The target is the energy transducer TonB from Cellvibrio fontiphilus.

Target sequence: MKKSTMALTLLLAGCSSTPTTQKIPHYHPTPSIIQSSESPIYWLSDVVVPPDYPRAALINGVEGCAKIGFTIAPDGTTADPFVMQSFPEGIFDKVSIETALKLTFKPSDTNTNRVAVISSNIFTYGQSNRSFESLSAKCK

Starting binder sequence: LKEPKMVFGSLSGGLLEPREDGTEPTRVFFAQVREEDDELIYTMVEVDVYDEEEFEKKKEEFKKEIKK

In silico complex, binder last:
């Protein structure tokens, strides 16, 4: 019994100005381990939040993706986000970075020592007639 | 926003626990967005899908739910 569980959530999303660049968490030293689909799993998702669709893109029907890299710190929070790829350039970067900073992670069974890693995620942004795969492919 | 819009957002990339055959899900958020009093209102569901066929099925289910 899983996953057909649609959690119907009513959210009020204000027009939050997201000016920027205030305090982005920094973690040093930069991890040497990279978590990817071909590596061991060091960290698994814990808190996942929906990305915000940018208002101008929503209104104008703009769709796309952004692949964001980030450090997963030993406490399971994220730090040092950066854009690896995006499409269209510049449209979804900021909202995807902001979402990445809200993600948290829990260590996998193979990472009880909470080793920090660099990982990444692809965020997609689509509207009603769009296939998911056509968007994600542009950021792989 | 003149009329409600249906959108989706998703994330993938090896962060979600794969099922037994090694396939990782994509976490998808389907939403209807409407504007009231200069604020955007979201009605949203979260699902995991493993392929495009399942994504399209869940999208149609969501469309039906928001048309009630």
């Amino acid at each position: 019994m899983k996953k057909s569980t649609m959690a119907l959530t009513l959210l009020l999303a204000g027009c939050s100005s997201t000016p920027t660049t205030q305090k982005i968490p920094h973690y040093h030293p930069t991890p040497s381990i990279i978590q990817s689909s071909e590596s061991p799993i060091y960290w698994l998702s814990d808190v996942v939040v929906p990305p915000d669709y940018p208002r101008a893109a929503l209104i104008n029907g703009v769709e796309g993706c952004a692949k964001i890299g980030f450090t997963i710190a030993p406490d399971g929070t994220t730090a040092d986000p950066f854009v690896m790829q995006s499409f269209p350039e510049g449209i979804f970067d900021k909202v995807s970075i902001e979402t990445a900073l809200k993600l948290t992670f829990k260590p996998s069974d193979t990472n009880t020592n909470r080793v920090a890693v660099i990982s990444s995620n692809i965020f997609t942004y689509g509207q009603s007639n769009r296939s998911f795969e056509s968007l994600s492919a542009k950021c792989k | 926003l003149k009329e409600p819009k249906m959108v989706f957002g998703s994330l993938s990339g090896g962060l979600l626990e794969p099922r037994e055959d090694g396939t990782e899900p994509t976490r998808v958020f389907f939403a209807q967005v409407r504007e009231e009093d200069d604020e955007l209102i979201y009605t949203m569901v979260e699902v995991d899908v493993y392929d495009e066929e399942e994504f399209e099925k869940k999208k149609e289910e969501f469309k039906k739910e928001i048309k009630k």

All structures and binding effects here are computed predictions, with no experimental measurements behind them.

## Candidate 1

Binder Phe8 packs against target Gly126, Arg130, Phe132 and Leu135, while binder Ser12 hydrogen-bonds to target Asn121 and Ile122. What do Phe8→Ile and Ser12→Asp do to the starting template?

Prediction: The candidate comes out behind. Ile8 keeps its backbone bond to target Gly126 but loses the packing, and Asp12 loses the bond to target Ile122. Isoleucine may be too short for this patch, though either change could contribute.

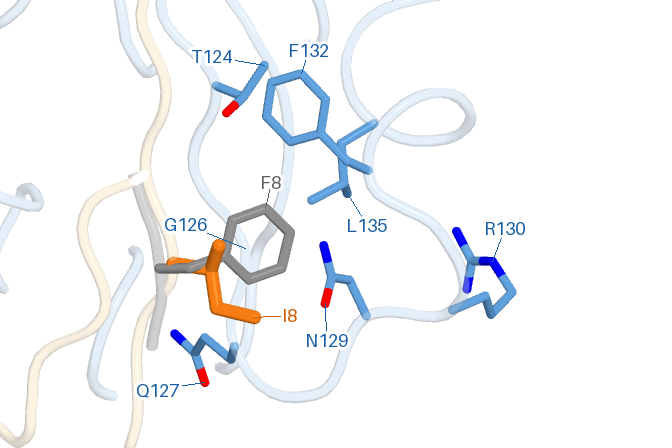
Phe8→Ile near target Gly126, Arg130, Phe132 and Leu135, with the old side chain gray, the new one orange and target residues blue. The close-ups each come from a single predicted structure, whose polar contacts are dashed; some don't hold up in repeat predictions, and the text doesn't count them.

## Candidate 2

Binder Glu35 forms a salt bridge with target Arg55, and binder Phe55 rests on target Ser131 and Phe132. How do Glu35→His and Phe55→Trp fare?

Prediction: The predicted loss is large, and the binder cannot be placed reliably. Removing the negative charge or adding a bulkier ring could be responsible.

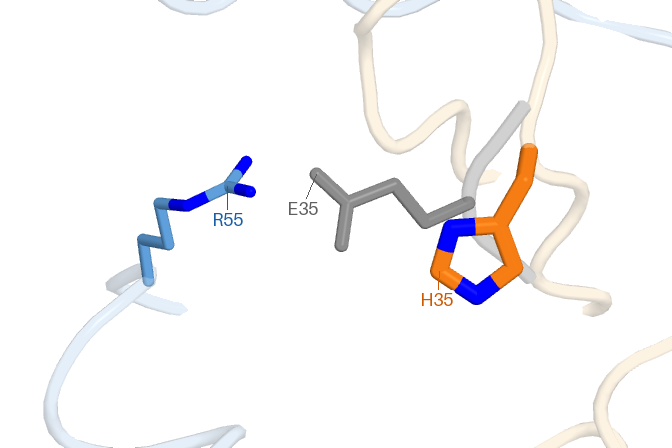
Glu35→His beside target Arg55, with the variant overlaid on the earlier pose.

## Candidate 3

Binder Glu17 grazes target Leu44. What follows from Glu17→Arg together with Phe55→Leu, at the binder's contact with target Ser131 and Phe132?

Prediction: The pair is predicted to weaken binding. Arg17 finds no lasting partner, and Leu55 retains only target Phe132. Binder Met6 also loses target Ser128, so the smaller side chain may loosen this region.

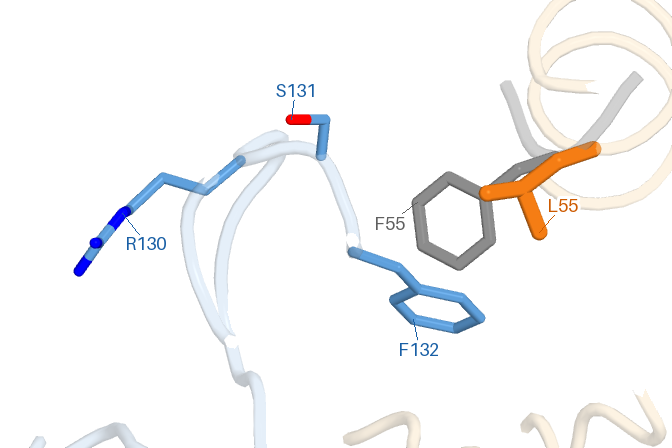
Phe55→Leu near target Arg130, Ser131 and Phe132.

## Candidate 4

Phe62, in the binder's helix, has no stable contact with the target. Does Phe62→Gln matter?

Prediction: It scores below the template. Gln62 also stays clear of the target, and small contact shifts elsewhere offer no clear explanation. The ring may support the binder's own fold.

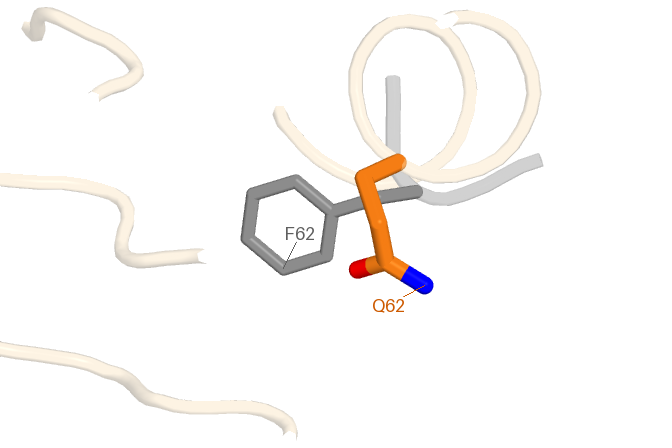
Phe62→Gln, with no target residue close enough to draw.

## Candidate 5

Binder Ser12 bonds to target Asn121 and Ile122, while binder Lys58 has no regular target partner. What about Ser12→Asp with Lys58→Arg?

Prediction: The candidate is about level, and the template stays. Asp12 keeps both bonds and adds packing, while Arg58 remains unengaged. This suggests that Phe8→Ile was the costlier change in candidate 1.

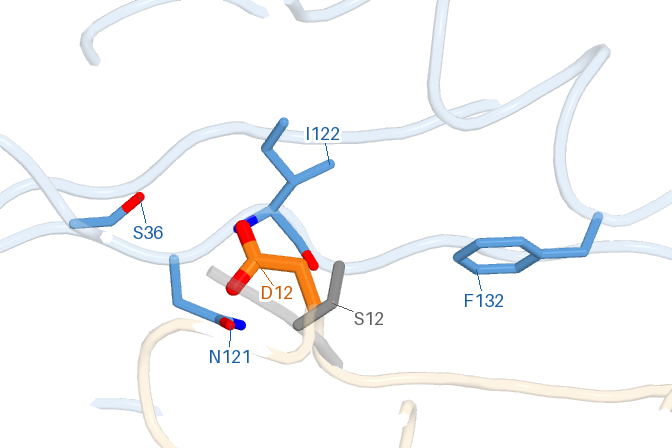
Ser12→Asp near target Asn121 and Ile122.

## Candidate 6

Leu11, in the binder's first strand, touches target Val48, Asn121 and Phe123. Binder loop residue Leu15 bonds to target Ser45 and touches target Phe105 and Asn121. How do Leu11→Phe and Leu15→Asn compare?

Prediction: This is a better predicted binder and becomes the template. Phe11 additionally reaches target Val49, Pro50, Pro51 and Thr99. Asn15 adds hydrogen bonds to target Ser39 and the backbone of target Trp43. The ring probably fills a hydrophobic hollow while the amide satisfies polar groups, but their contributions cannot be separated.

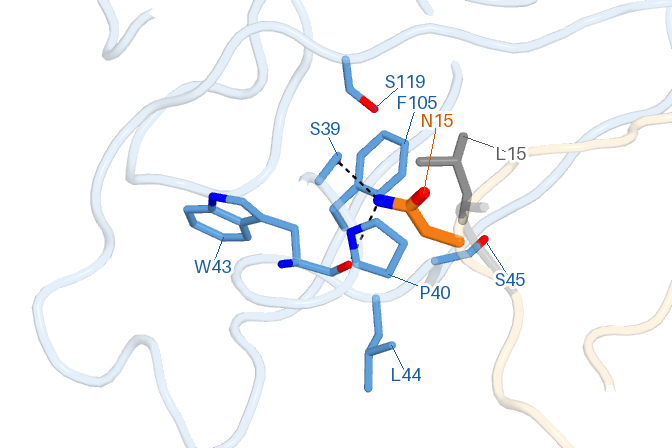
Leu15→Asn among target Ser39, Trp43, Ser45 and Phe105.

## Candidate 7

Gly9, also in the binder's first strand, only brushes target Pro51 and Thr124. What does Gly9→Met do?

Prediction: This single change is predicted to strengthen binding and is carried forward. Met9 lies against target Pro51, Tyr53 and Tyr125. Its flexible, nonpolar chain likely fills space among these rings that glycine left empty.

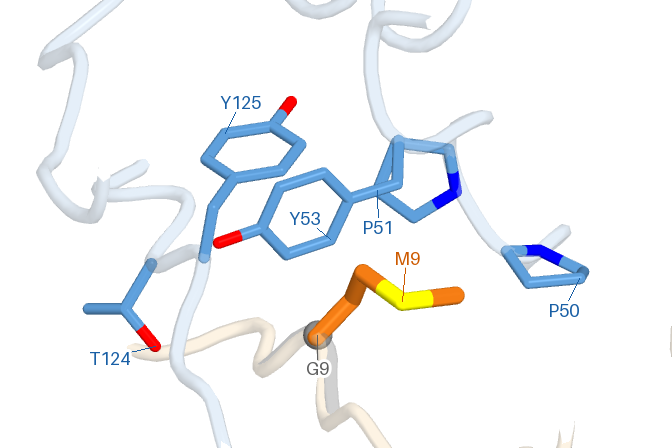
Gly9→Met near target Pro51, Tyr53 and Tyr125.

## Candidate 8

Phe29, in the binder's second strand, covers target Val48, Val49, Pro50 and Pro51. What is the effect of Phe29→Tyr?

Prediction: Predicted binding is essentially unchanged, so Phe29 stays. Tyr29 touches only target Val49 and Pro50, while binder Met6 regains a backbone bond to target Ser128. Either aromatic ring seems adequate here.

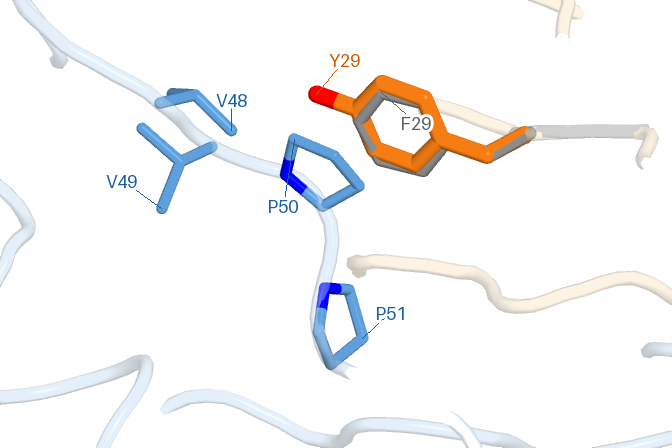
Phe29→Tyr beside target Val48 to Pro51, with the old binder overlaid on the new pose.

## Candidate 9

Binder loop residue Leu16 sits against target Ser45. How does Leu16→Thr fare?

Prediction: The result is a predicted loss. Thr16 merely skims target Leu44 and Ser45, and binder Phe11 loses target Asn121. A short, polar side chain probably covers too little of this surface.

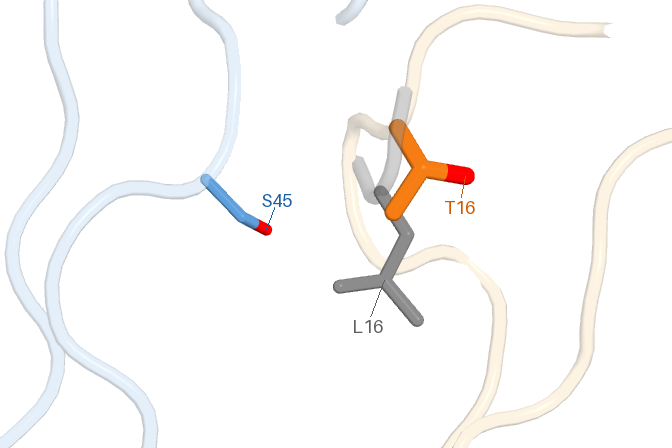
Leu16→Thr beside target Ser45, with the old binder overlaid on the new pose.

## Candidate 10

Binder Ser12 pairs with the backbone of target Ile122. Binder Glu52 contacts target Ser131, Phe132 and Glu133, the last sharing its negative charge. What do Ser12→Thr and Glu52→Gly bring?

Prediction: The candidate roughly ties with the template and is set aside. Thr12 preserves the pairing, and Gly52 makes only a backbone bond to target Glu133. Relief from charge repulsion may offset the lost contacts.

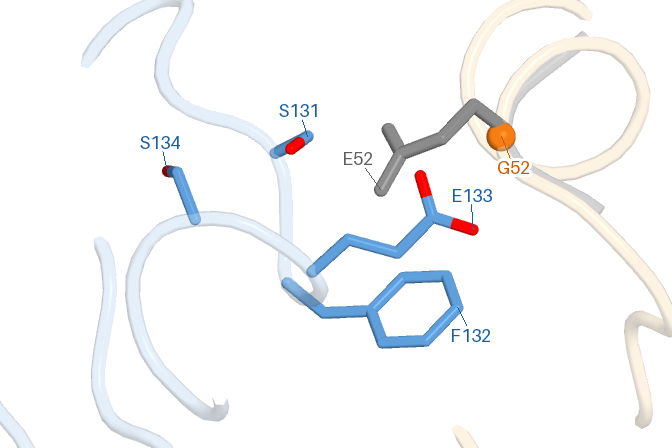
Glu52→Gly near target Ser131, Phe132 and Glu133.

## Candidate 11

In the current template, binder Phe11 touches target Val48, Leu103, Asn121 and Phe123, and binder Phe29 spans target Val48 to Pro51. What happens with Phe11→Leu and Phe29→Met?

Prediction: This is a poorer predicted binder. Leu11 loses target Val48, and Met29 holds only target Pro50. Removing both rings likely leaves this hydrophobic stretch underpacked.

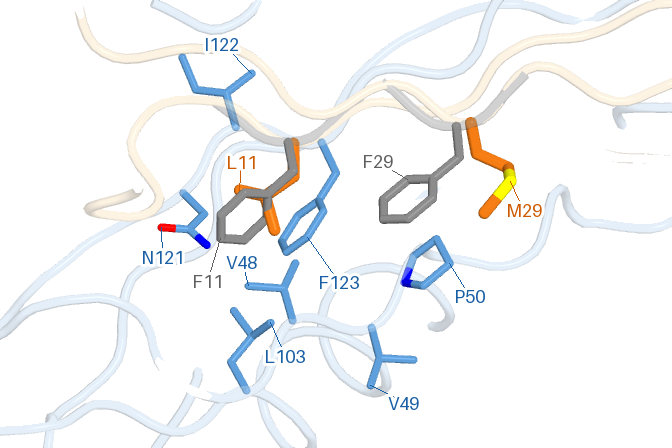
Phe11→Leu and Phe29→Met near target Val48, Pro50, Leu103 and Phe123.

## Candidate 12

Binder Leu16 leans on target Ser45, and binder Glu35 pairs with target Arg55. Where do Leu16→Ile and Glu35→Leu leave the design?

Prediction: It falls behind the template. Both new side chains make only glancing contact with those partners. Leucine cannot form the salt bridge, and isoleucine, like threonine, branches near the backbone and may fit poorly. Either could explain the result.

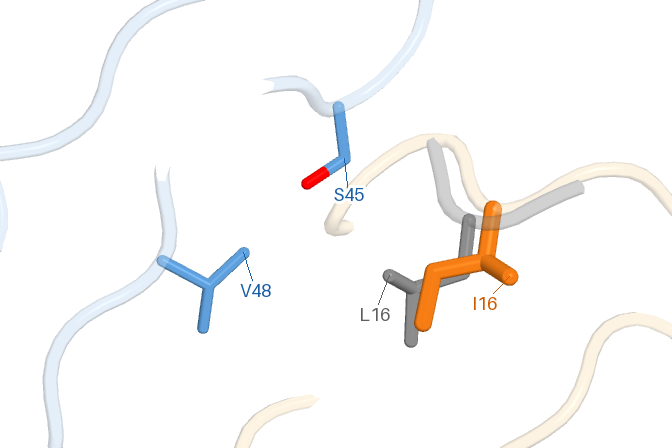
Leu16→Ile near target Ser45 and Val48.

## Candidate 13

Binder Ser10 bonds to target Thr124 through both backbone and side chain, and binder Val49 touches target Phe132. What comes of Ser10→Arg and Val49→Tyr?

Prediction: The candidate scores far below the template. Arg10 gains a salt bridge to target Glu133 and a hydrogen bond to target Ser136, but Tyr49 hardly meets target Phe132. The binder shifts, and its Phe8 loses target Arg130 and Leu135. The larger side chains may crowd this region.

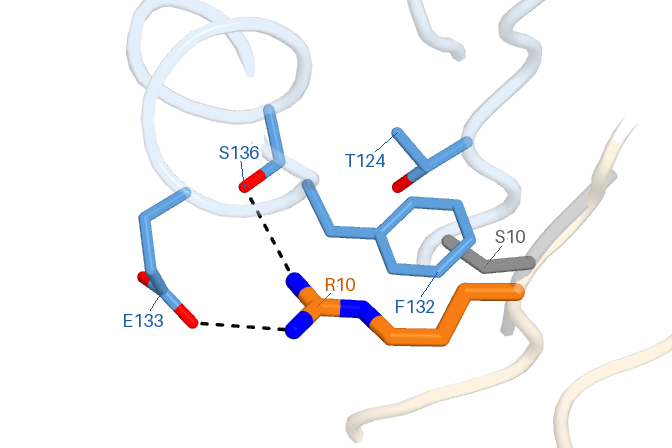
Ser10→Arg near target Thr124, Phe132, Glu133 and Ser136, with the old binder overlaid on the new pose.

## Candidate 14

Binder Leu1 touches target Leu58, and binder Phe29 lies across target Val48 to Pro51. How do Leu1→Pro and Phe29→Ile perform?

Prediction: They bring a large predicted loss. Pro1 has no persistent target contact, and Ile29 reaches only target Pro50. Thinner hydrophobic packing at both sites is a plausible cause.

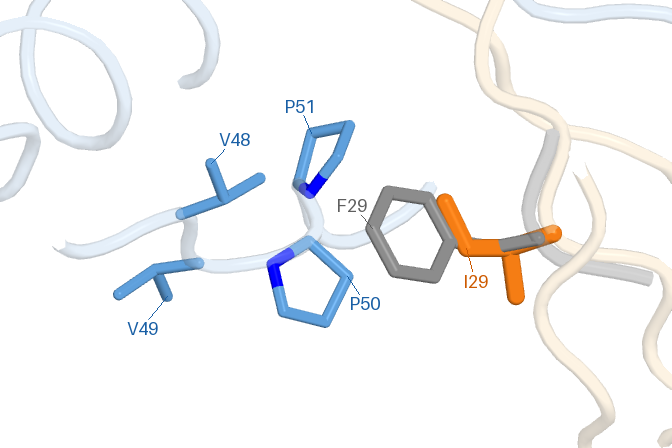
Phe29→Ile beside target Val48 to Pro51.

## Candidate 15

Binder Met9 nestles against target Pro51, Tyr53 and Tyr125, and binder Ser12 bonds to target Ile122. What results from Met9→Tyr and Ser12→Thr?

Prediction: The pair comes out behind. Tyr9 adds packing on target Pro50 and hydrogen bonds to the backbone of target Pro51 and Tyr53, while Thr12 keeps its bond. However, binder Phe11 trades contacts and binder Asn15 loses its bond to target Ser39. Since Thr12 appeared in a neutral pair earlier, the rigid ring is the likelier cause.

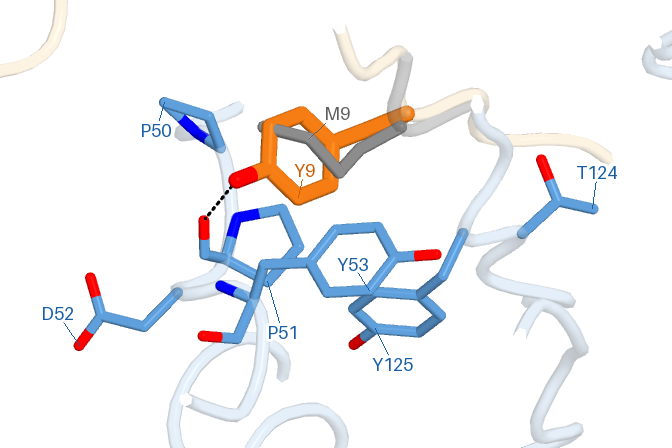
Met9→Tyr near target Pro50, Pro51, Tyr53 and Tyr125.

## Candidate 16

Binder Glu17 lightly meets target Leu44, and binder Thr26 rests on target Phe132. What do Glu17→Leu and Thr26→Trp do?

Prediction: Together they are predicted to weaken binding. Leu17 finds no stable partner. Trp26 additionally reaches target Ile122 and Ser136, but binder Phe8 loses packing and binder Ser10 loses its side-chain bond to target Thr124. The bulky ring may displace its neighbours.

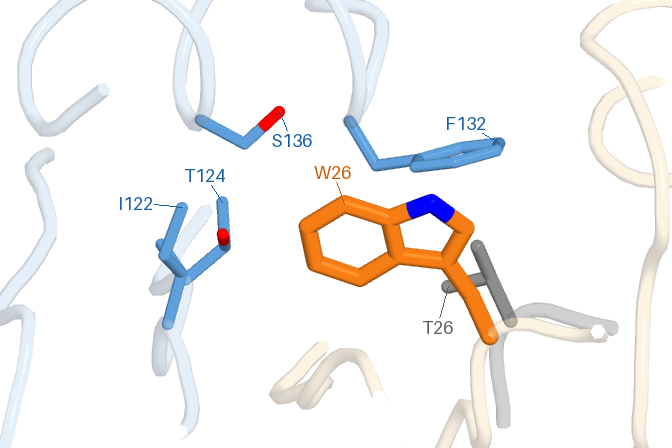
Thr26→Trp near target Ile122, Thr124, Phe132 and Ser136.

## Candidate 17

Binder Lys5 bonds to the backbone of target Leu58 and Ile59, and binder Glu52 contacts target Ser131 to Glu133. How does the design respond to Lys5→Pro and Glu52→Asp?

Prediction: It becomes a much poorer predicted binder. Pro5 still touches target Leu58 but loses the hydrogen bonds, and Asp52 scarcely reaches the target. Because glycine seemed tolerated at binder position 52, proline, which can disrupt a strand, is the stronger suspect.

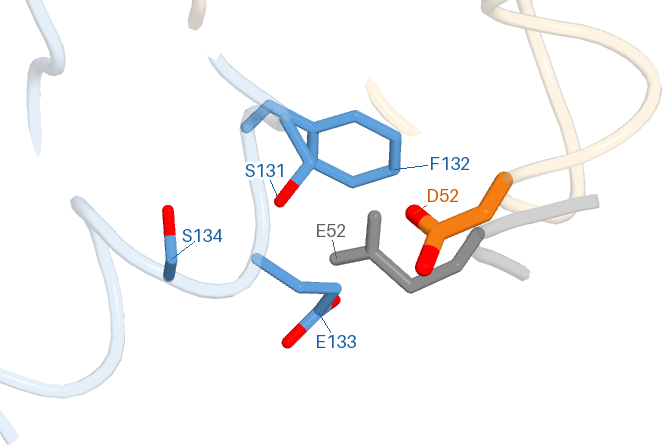
Glu52→Asp near target Ser131, Phe132 and Glu133.

## Candidate 18

Binder Ser10 hydrogen-bonds to target Thr124, and binder Leu16 packs against target Ser45. What follows from Ser10→Ala and Leu16→Phe?

Prediction: The candidate comes out ahead and becomes the template. Ala10 gives up the side-chain bond, keeps the backbone one and touches target Phe132. Phe16 extends to target Val48. The binder shifts, its Phe8 exchanging target Arg130 and Leu135 for Thr124 and Tyr125. Added nonpolar contact may explain the predicted gain, though neither change is tested alone.

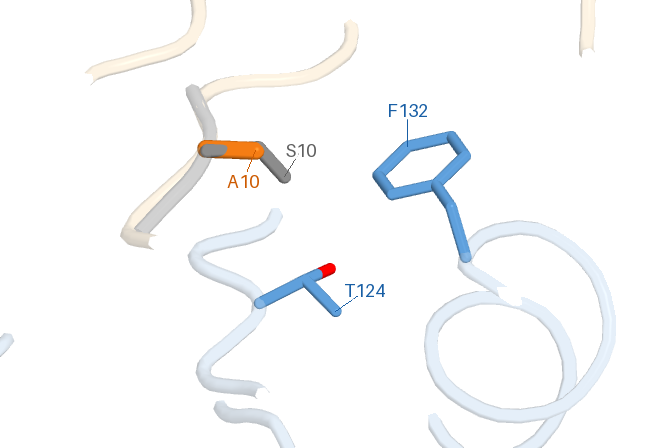
Ser10→Ala near target Thr124 and Phe132, with the old binder overlaid on the new pose.

## Candidate 19

Binder Met6 brushes target Gly126 and Gln127, and binder Tyr42 hydrogen-bonds to the backbone of target Tyr53. What is the effect of Met6→Arg and Tyr42→Ile?

Prediction: The candidate scores far below the template. Arg6 makes only faint contact, and Ile42, lacking a hydroxyl, loses the bond and just grazes target Leu8. The pose moves, pulling binder Phe8 off target Thr124 and Tyr125. The lost bond may contribute, but the changes cannot be separated.

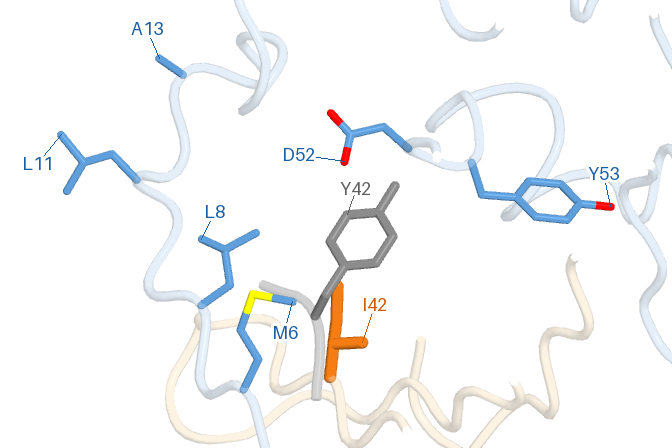
Tyr42→Ile near target Leu8, Asp52 and Tyr53.

## What this target favors

Candidate 18 is the best design, carrying Gly9→Met, Ser10→Ala, Leu11→Phe, Leu15→Asn and Leu16→Phe. It is a far better predicted binder than the start, with a confidently modelled interface.

Final binder sequence: LKEPKMVFMAFSGGNFEPREDGTEPTRVFFAQVREEDDELIYTMVEVDVYDEEEFEKKKEEFKKEIKK

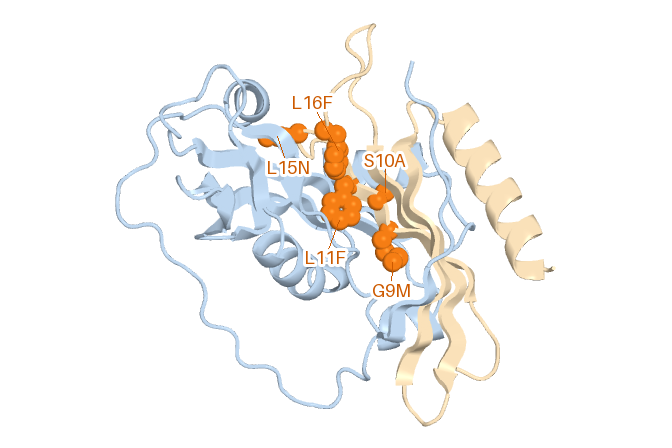
The final complex, with the target pale blue, the binder pale orange and the side chains that differ from the start as orange spheres.

The predictions favor a binder strand whose positions 8, 10 and 12 pair with the backbone of target Gly126, Thr124 and Ile122. Along it, they favor an aromatic ring at 8 near target Phe132, flexible methionine at 9 against target Pro51, Tyr53 and Tyr125, a small residue at 10, and phenylalanine at 11 between target Val48 and Phe123. Of these, only methionine's predicted benefit is shown in isolation.

In the binder's loop, the favored design has a polar amide at 15 for target Ser39 and Trp43, and a large hydrophobic side chain at 16 for target Ser45 and Val48. Elsewhere it keeps an aromatic ring at 29 over target Val49 and Pro50, Glu35 opposite target Arg55, Tyr42 bonded to target Tyr53, and Phe55 against target Phe132. Binder positions 12 and 52 appear more permissive.

Largely from paired changes, the predictions argue against proline at binder positions 1 and 5, threonine or isoleucine at 16, and extra bulk at 10, 26, 49 or 55 around target Phe132. They also discourage giving up the binder's aromatic rings, even Phe62, which lies away from the interface.